Biochemist: What is the target, and where does the binder sit?

Structural biologist: It is an OB domain-containing protein. An 85-residue helical minibinder covers a site made mostly of strands and loops, where aromatic side chains lie among charged and polar ones. All the structures and binding outcomes here are computed, and none comes from an assay.

Biochemist: The target sequence is: MKISELVPKQGNVELEEVEVTEKGEIREFSKFGKPGRVCNITVKDDTGSVQMTLWNEQIDEVKEGDKLKITDGWVGEWQGEKQLSTGRNGKFEVLK

The starting binder is: NEEEEEEEASGLSGELRAILRRVGRIVAKAEGEEPEDAEHELMIMLAKVKDIDAFFDLVDRIIELYKQGKLEEIKKLIKEFKKAN

A model of the two together, with the target as the first chain:
Amino acid sequence: MKISELVPKQGNVELEEVEVTEKGEIREFSKFGKPGRVCNITVKDDTGSVQMTLWNEQIDEVKEGDKLKITDGWVGEWQGEKQLSTGRNGKFEVLK
Amino acid sequence: NEEEEEEEASGLSGELRAILRRVGRIVAKAEGEEPEDAEHELMIMLAKVKDIDAFFDLVDRIIELYKQGKLEEIKKLIKEFKKAN
């Protein structure tokens, strides 16, 4: 599927190849006795772009310019804007 | 070890993920939605709010209201939080 086809509350998202165009600010937090990190990145294909959420070690695996494959992702919405994530069972792969 | 595998796949710590799942079930009951949708929405709220501390205050307040059986107040609290953040 393509980025332009994503809708809020959609699971089982499959994106074969998207390009990381921006890696946002890494935000740190500490709660329940453990540190955490979150970062929103922008990914793009020939139909559009969308923000994607990365957590903890996922952040270190991704750089601007990388190509990603996303499997079983989830799409949400915040303040009228779509937000992609790997969700509960999804994953991404950095393509070569 | 399904819980551990889910944690590795999601990138979230085990304790944080478990808490968001529990609060997600509470929110789902209060809002009349699916627990997994509520859980994912909470993860997005954490990722997108301007003030992450405010999100964790919300989580603590939801739990407290649930202990008191005040589901309608949970709905109102979440609506106001989204509006302010």

Is binding better after Arg17Glu/Glu36Met, or not?

Structural biologist: Not better; it is predicted to be about unchanged. Binder Arg17, in helix 1, lies against the similarly charged target Arg88. Glu17 hardly reaches that residue, and Met36 finds no steady partner. Target Arg88 trades a salt bridge with binder Glu6 for one with Glu39, so gains and losses may cancel. The starting binder remains the parent sequence.

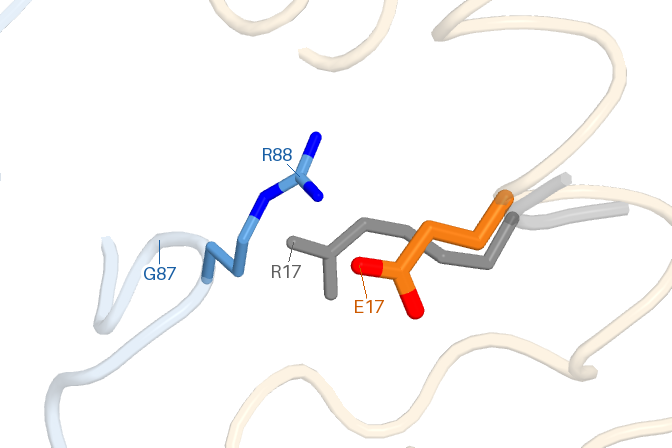
Arg17Glu near target Gly87 and Arg88, with the old side chain gray, the new one orange and target residues blue. In every panel, a dashed line is a polar contact in that particular model; the description keeps to bonds found in a majority of the models.

Biochemist: After Glu15Trp/Ile19Phe/His40Met, does binding go down?

Structural biologist: No, predicted binding goes up instead. In helix 1, Glu15 only grazes the target, whereas Trp15 rests against target Phe29, Lys31, Phe32 and Lys34. Binder Phe19 keeps isoleucine's contact with Phe32. In helix 2, Met40 gives up histidine's hydrogen bonds but fits against target Trp74, Gly87 and Arg88. More buried nonpolar surface plausibly helps, though no single substitution can take the credit. All three enter the parent sequence.

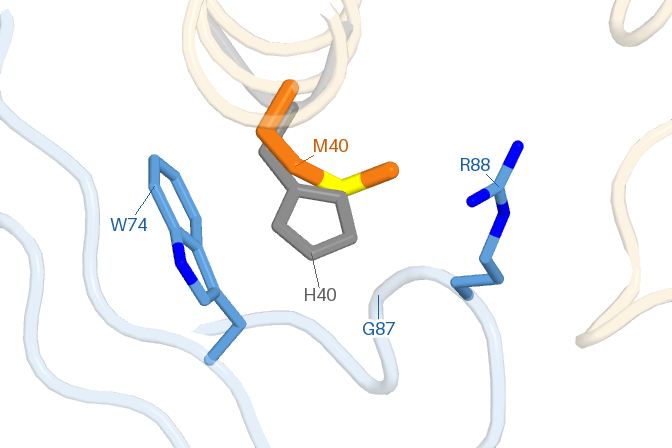
His40Met beside target Trp74, Gly87 and Arg88.

Biochemist: Would Glu39Gln/Lys48Ile/Ile52Gln be a step backward?

Structural biologist: Yes, modelled binding worsens. Binder Gln39 loses glutamate's salt bridge to target Arg88. Ile48 still touches target Trp78 and Gln83 but cannot make lysine's hydrogen bonds to Gln51 and Gln83. In helix 3, Gln52 puts a polar group against target Arg27 and Phe29. Any of these could contribute, and none is kept.

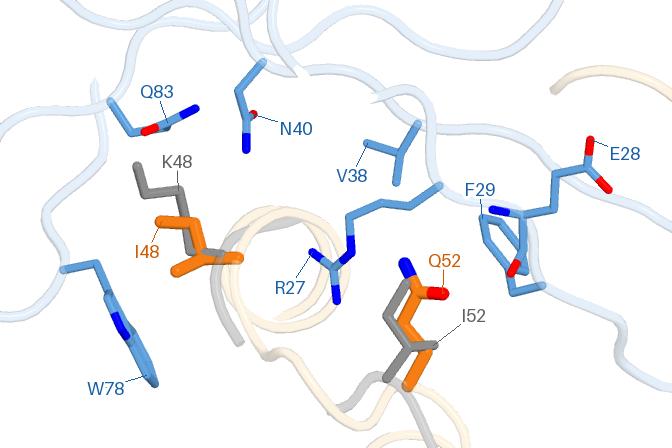
Lys48Ile and Ile52Gln with target Arg27, Phe29, Trp78 and Gln83.

Biochemist: With Glu39Tyr/Ile44His, does the binder hold on any differently?

Structural biologist: Yes, it is predicted to lose some hold. Binder position 39 again forfeits its salt bridge to target Arg88. His44, in helix 2, keeps isoleucine's contacts with target Trp74, Gly76 and Gln83 and adds a hydrogen bond to Ser85. That bond may not repay the cost of burying a polar ring. The parent sequence stands.

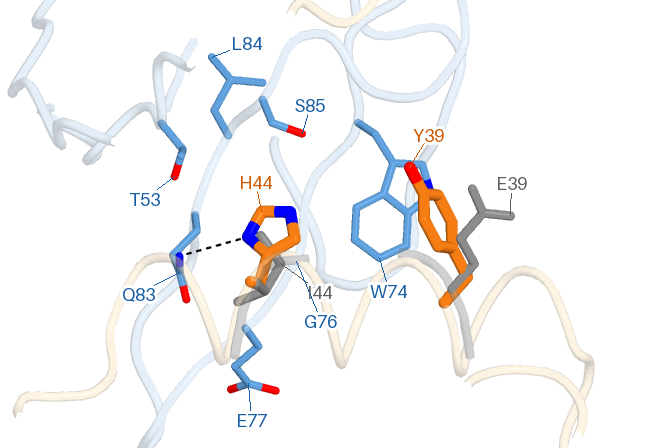
Ile44His and Glu39Tyr, with target Trp74, Gly76, Gln83 and Ser85.

Biochemist: Does Lys48Arg/Asn85Gln improve binding, or not?

Structural biologist: It does, in the prediction. At the end of helix 2, Arg48 retains lysine's contact with target Trp78 and hydrogen bond to Gln83, while exchanging the bond to Gln51 for a salt bridge with Glu81. Its broad, charged tip seems suited to these aromatic and acidic neighbours. The binder's terminal residue 85 shifts from a backbone hydrogen bond with target Gln79 to lying against Trp78. Both substitutions are carried forward.

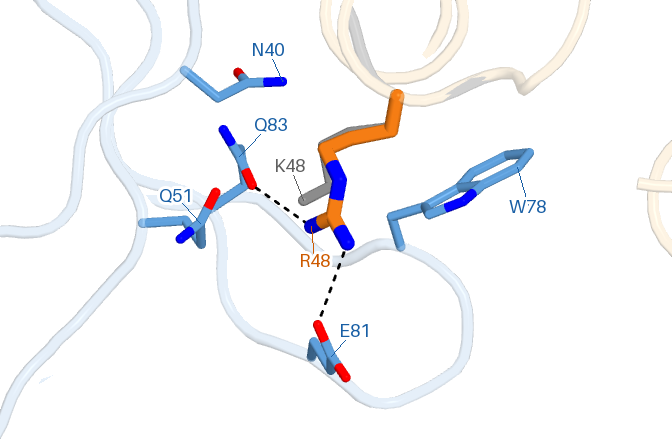
Lys48Arg among target Gln51, Trp78, Glu81 and Gln83.

Biochemist: Does binding drop with Trp15Glu/Arg48Phe?

Structural biologist: Yes, computed binding drops. Of the tryptophan's target partners, binder Glu15 keeps only Phe32. Binder Phe48 adds contact with target Asn40 and Gln51 but sacrifices the Glu81 salt bridge and Gln83 hydrogen bond. Either loss could matter, and the variant is set aside.

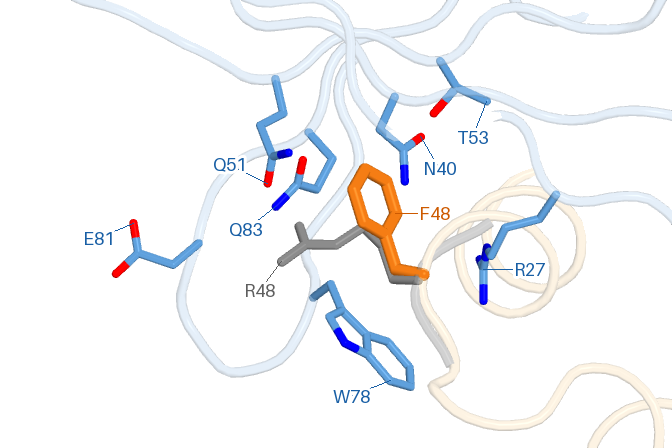
Arg48Phe among target Asn40, Gln51, Trp78, Glu81 and Gln83.

Biochemist: Would Glu36Gln/Lys50Met set the binder back?

Structural biologist: No, the prediction is more like standing still. Binder Gln36 loses a salt bridge to target Arg88, which appears dispensable. Loop residue 50 bonds to target Arg27 through its backbone, and methionine can do that as well as lysine. Neither is adopted.

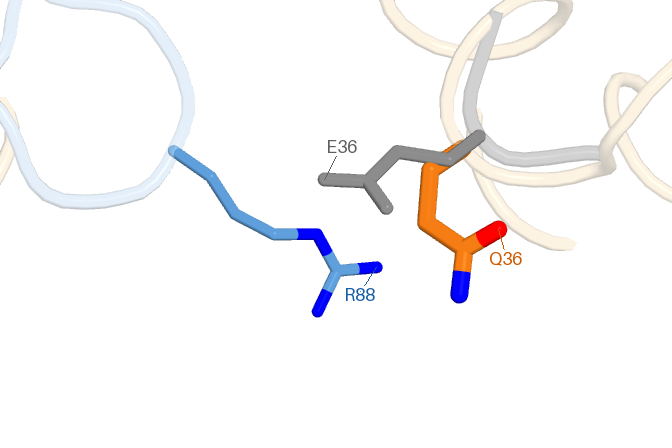
Glu36Gln near target Arg88.

Biochemist: If we swap in Gly11Val/Ile52Trp/Lys82Leu, does the grip change?

Structural biologist: Yes, the predicted grip is far weaker. Binder Val11 loses glycine's backbone hydrogen bond to target Asn56, perhaps because the loop needs glycine's flexibility. Trp52 extends to target Glu28 and Val38, while Leu82, in helix 4, loses a backbone bond to target Gln79 and most contact with Trp78. The parent sequence stays.

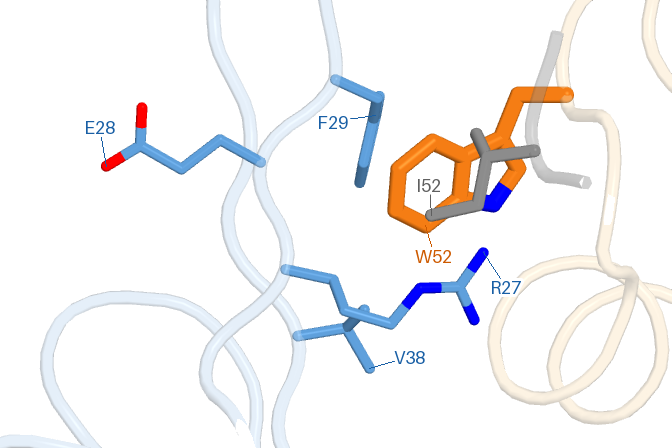
Ile52Trp against target Arg27, Glu28, Phe29 and Val38.

Biochemist: Is binding any better with Leu12Phe/Phe56Asp?

Structural biologist: No, it is predicted to be far worse. In helix 3, Asp56 gains a salt bridge to target Lys31 but abandons the aromatic contact with Phe29. Binder Phe12 still meets target Trp55 and reaches Glu57, yet neighbouring binder Ser10 and Gly11 lose backbone bonds to target Thr86 and Asn56. The larger ring may displace that loop. Neither substitution is kept.

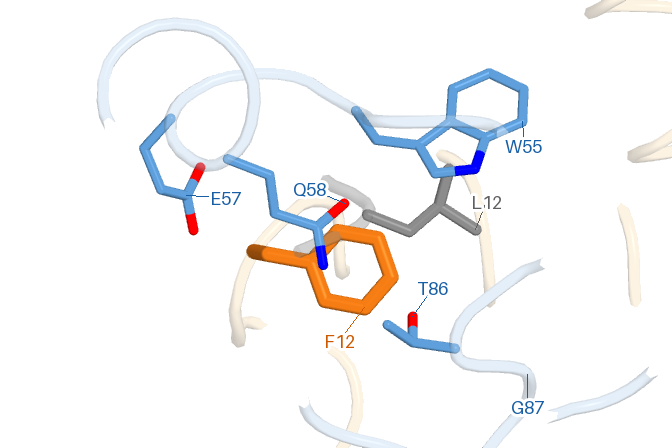
Leu12Phe near target Trp55, Glu57 and Thr86, with the old binder laid onto the new pose.

Biochemist: After Met40Asp/Ala47Arg, does binding fall?

Structural biologist: Yes, modelled binding falls steeply. Binder Asp40 pairs with target Arg88 but loses methionine's fit against Trp74 and Gly87. Arg47 keeps alanine's contacts, including target Thr53 and Trp55, and adds a hydrogen bond to Ser85. Binder Glu36 and Glu41 lose salt bridges too. The new polar links apparently cannot offset the losses, so the parent sequence is unchanged.

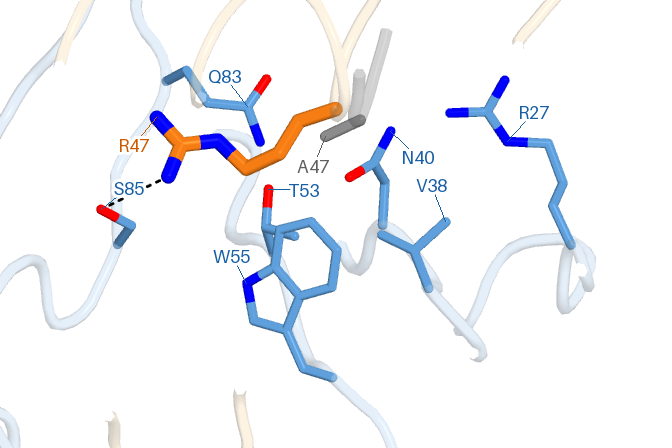
Ala47Arg among target Arg27, Asn40, Thr53, Trp55 and Ser85.

Biochemist: Is Glu6Lys/Glu33Asp a step backward?

Structural biologist: No, expected binding stays about level. Binder Glu6 only brushes target Arg88 and Asn89, and Lys6 has no lasting contact. Either acid at binder position 33 scarcely meets target Lys9. Both loop positions seem peripheral, and the parent sequence keeps its glutamates.

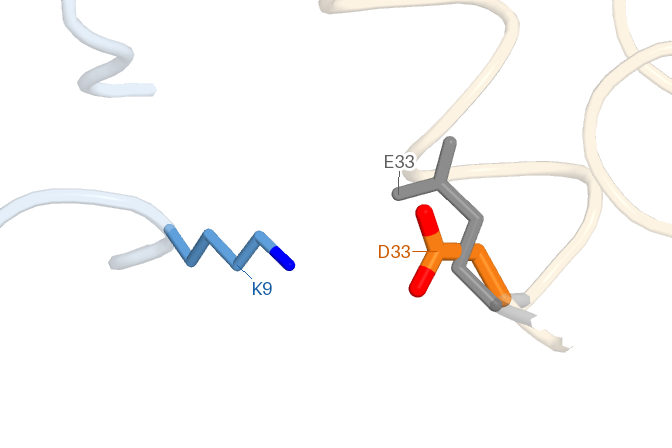
Glu33Asp near target Lys9.

Biochemist: Does the Ser13Thr/Ile52Trp variant hold the target differently?

Structural biologist: Yes, its computed hold is much poorer. Binder Thr13 loses serine's hydrogen bond to target Asn56, and binder Ser10 loses its backbone bond to Thr86. Trp52 again touches more of the target than isoleucine does, but its bulk may disturb how the binder sits. Both are discarded.

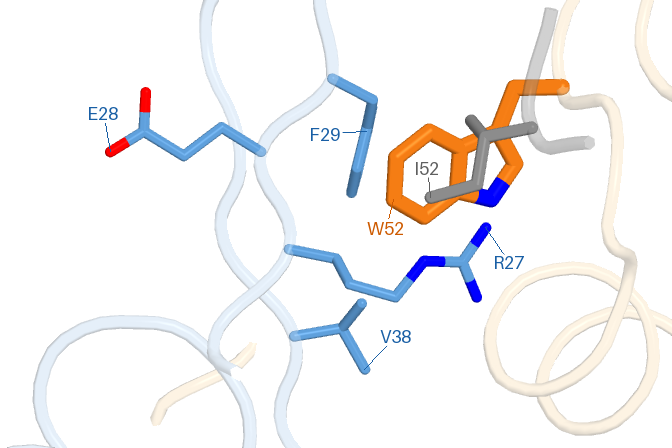
Ile52Trp beside target Arg27, Glu28, Phe29 and Val38.

Biochemist: Is binding better after Met45Arg/Arg48Leu, or not?

Structural biologist: Not better; the prediction is far worse. Both binder positions still lean on target Trp78, but Leu48 cannot bond to Glu81 or Gln83, and binder Lys82 loses its contacts with Trp78 and Gln79. Every variant with a nonpolar residue 48 fares worse, suggesting those polar bonds matter, although each carries other substitutions. This one is dropped too.

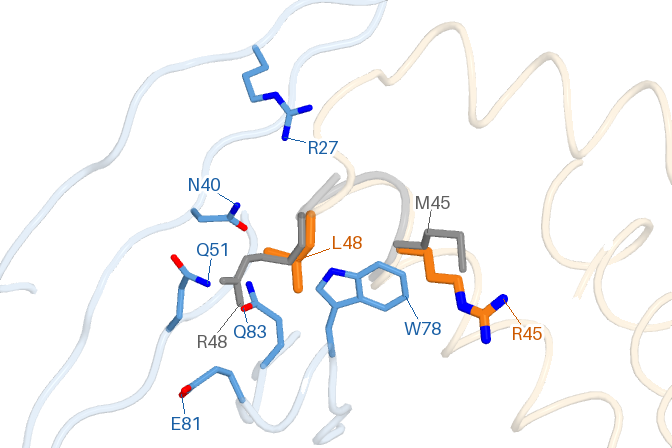
Arg48Leu and Met45Arg with target Trp78, Glu81 and Gln83.

Biochemist: Does binding go down with Gly11Lys/Arg17Lys/Ile52Phe?

Structural biologist: Yes, predicted binding goes down. Binder Lys11 loses the backbone bond to target Asn56, and its neighbours Ser10 and Ser13 lose hydrogen bonds as well. Lys17 lacks arginine's bond to the backbone of target Gly87. Phe52 spreads onto target Glu28 and Val38 without rescuing the variant, so nothing carries forward.

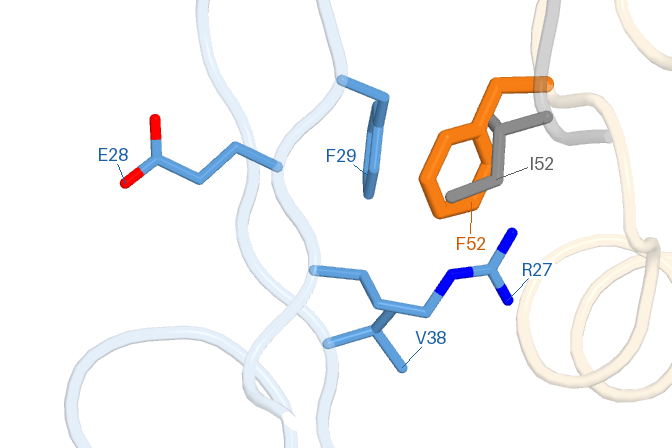
Ile52Phe against target Arg27, Glu28, Phe29 and Val38.

Biochemist: Would Ile44Thr/Asp51Ser be a step backward?

Structural biologist: No, it is a predicted step forward. The smaller, more polar binder Thr44 keeps contact with target Gln83 but withdraws from Trp74 and Gly76. Loop residue 51 only skims target Arg27, as aspartate or serine. The contacts do not explain this gain. Both substitutions join the parent sequence.

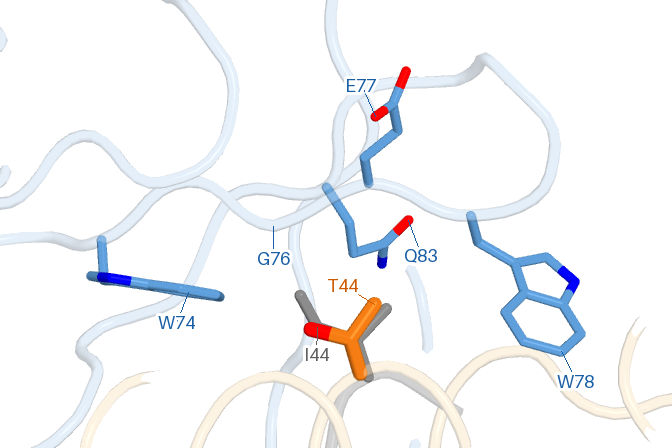
Ile44Thr near target Trp74, Gly76 and Gln83.

Biochemist: If we swap in Ser13Gln/Ile52Phe/Phe56Arg, is the hold different?

Structural biologist: Yes, the modelled hold weakens. Binder Gln13 leaves target Asn56 for Lys34 and the backbone of Pro35. Phe52 again reaches target Glu28 and Val38, while Arg56 leaves target Phe29 for Phe32 and bonds to the backbone of Lys31. Binder Trp15, Phe19 and Asp60 each lose a contact there, so new interactions seem to displace useful ones. The parent sequence stands.

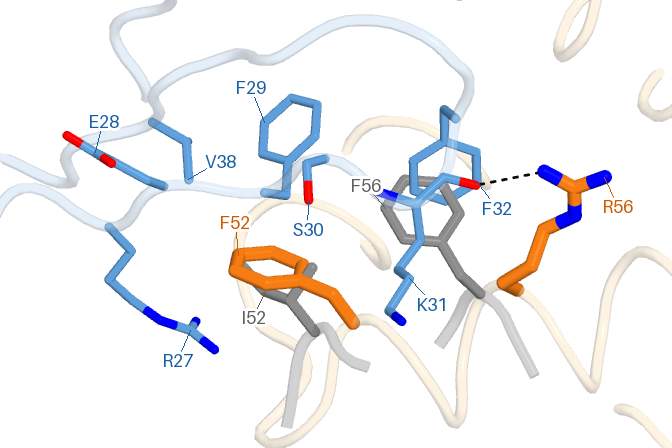
Ile52Phe and Phe56Arg with target Arg27, Phe29, Lys31 and Phe32.

Biochemist: Does Gly11Ala/Met43Trp/Thr44His make binding better, or not?

Structural biologist: No, it is predicted to be much worse. Even alanine at binder position 11 loses the backbone bond to target Asn56, and binder Ser10 loses its bond to Gln58. Trp43 meets target Trp55 more fully than methionine does, and His44 adds contacts with target Trp74, Gly76, Leu84 and Ser85. Loop distortion or crowding could outweigh these additions, and the variant is not kept.

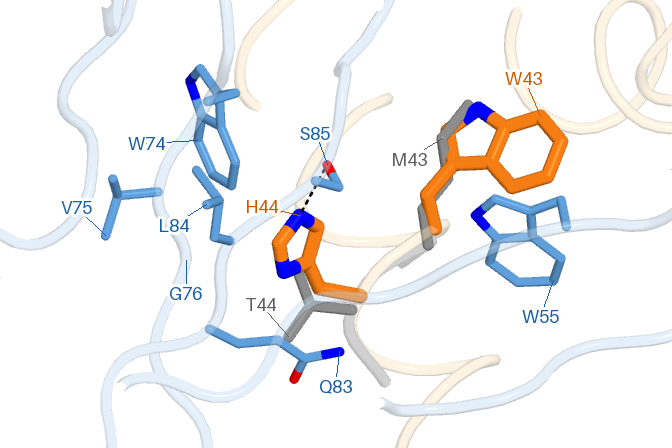
Thr44His and Met43Trp with target Trp55, Trp74, Gln83 and Ser85.

Biochemist: Which design is best overall?

Structural biologist: The one carrying Glu15Trp/Ile19Phe/His40Met/Ile44Thr/Lys48Arg/Asp51Ser/Asn85Gln. It is predicted to bind far better than the starting binder, with a confidently modelled interface.

Its sequence is: NEEEEEEEASGLSGWLRAFLRRVGRIVAKAEGEEPEDAEMELMTMLARVKSIDAFFDLVDRIIELYKQGKLEEIKKLIKEFKKAQ

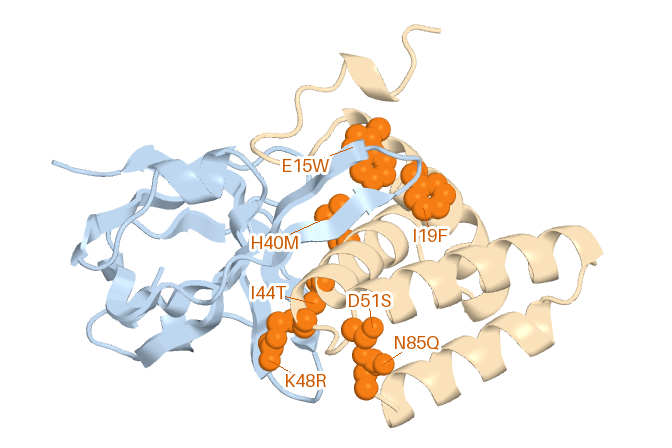
The whole final complex, with the target pale blue, the binder pale orange and side chains that differ from the start as orange spheres.

Biochemist: What does this target want from a binder?

Structural biologist: Since the substitutions come in groups, the preferences at single positions are inferences. The predictions favor nonpolar cover for the target's aromatic residues: binder Trp15 and Phe19 at target Phe32, Ile52 and Phe56 at target Phe29, Leu12 and Ala47 at target Trp55, and Met40 at target Trp74.

They also favor specific polar links. Binder Arg48 lies against target Trp78 while bonding to Glu81 and Gln83, with a compact Thr44 nearby. Binder Gly11 and Ser13 tie their loop to target Asn56, and the backbone of binder residues 49 and 50 holds target Arg27.

The predictions argue against replacing binder Gly11, putting an aromatic ring at 52 or histidine at 44, making 48 nonpolar, or trading nonpolar contact at 40 or 56 for a charge. They favor preserving these close fits and loop hydrogen bonds over simply adding contacts.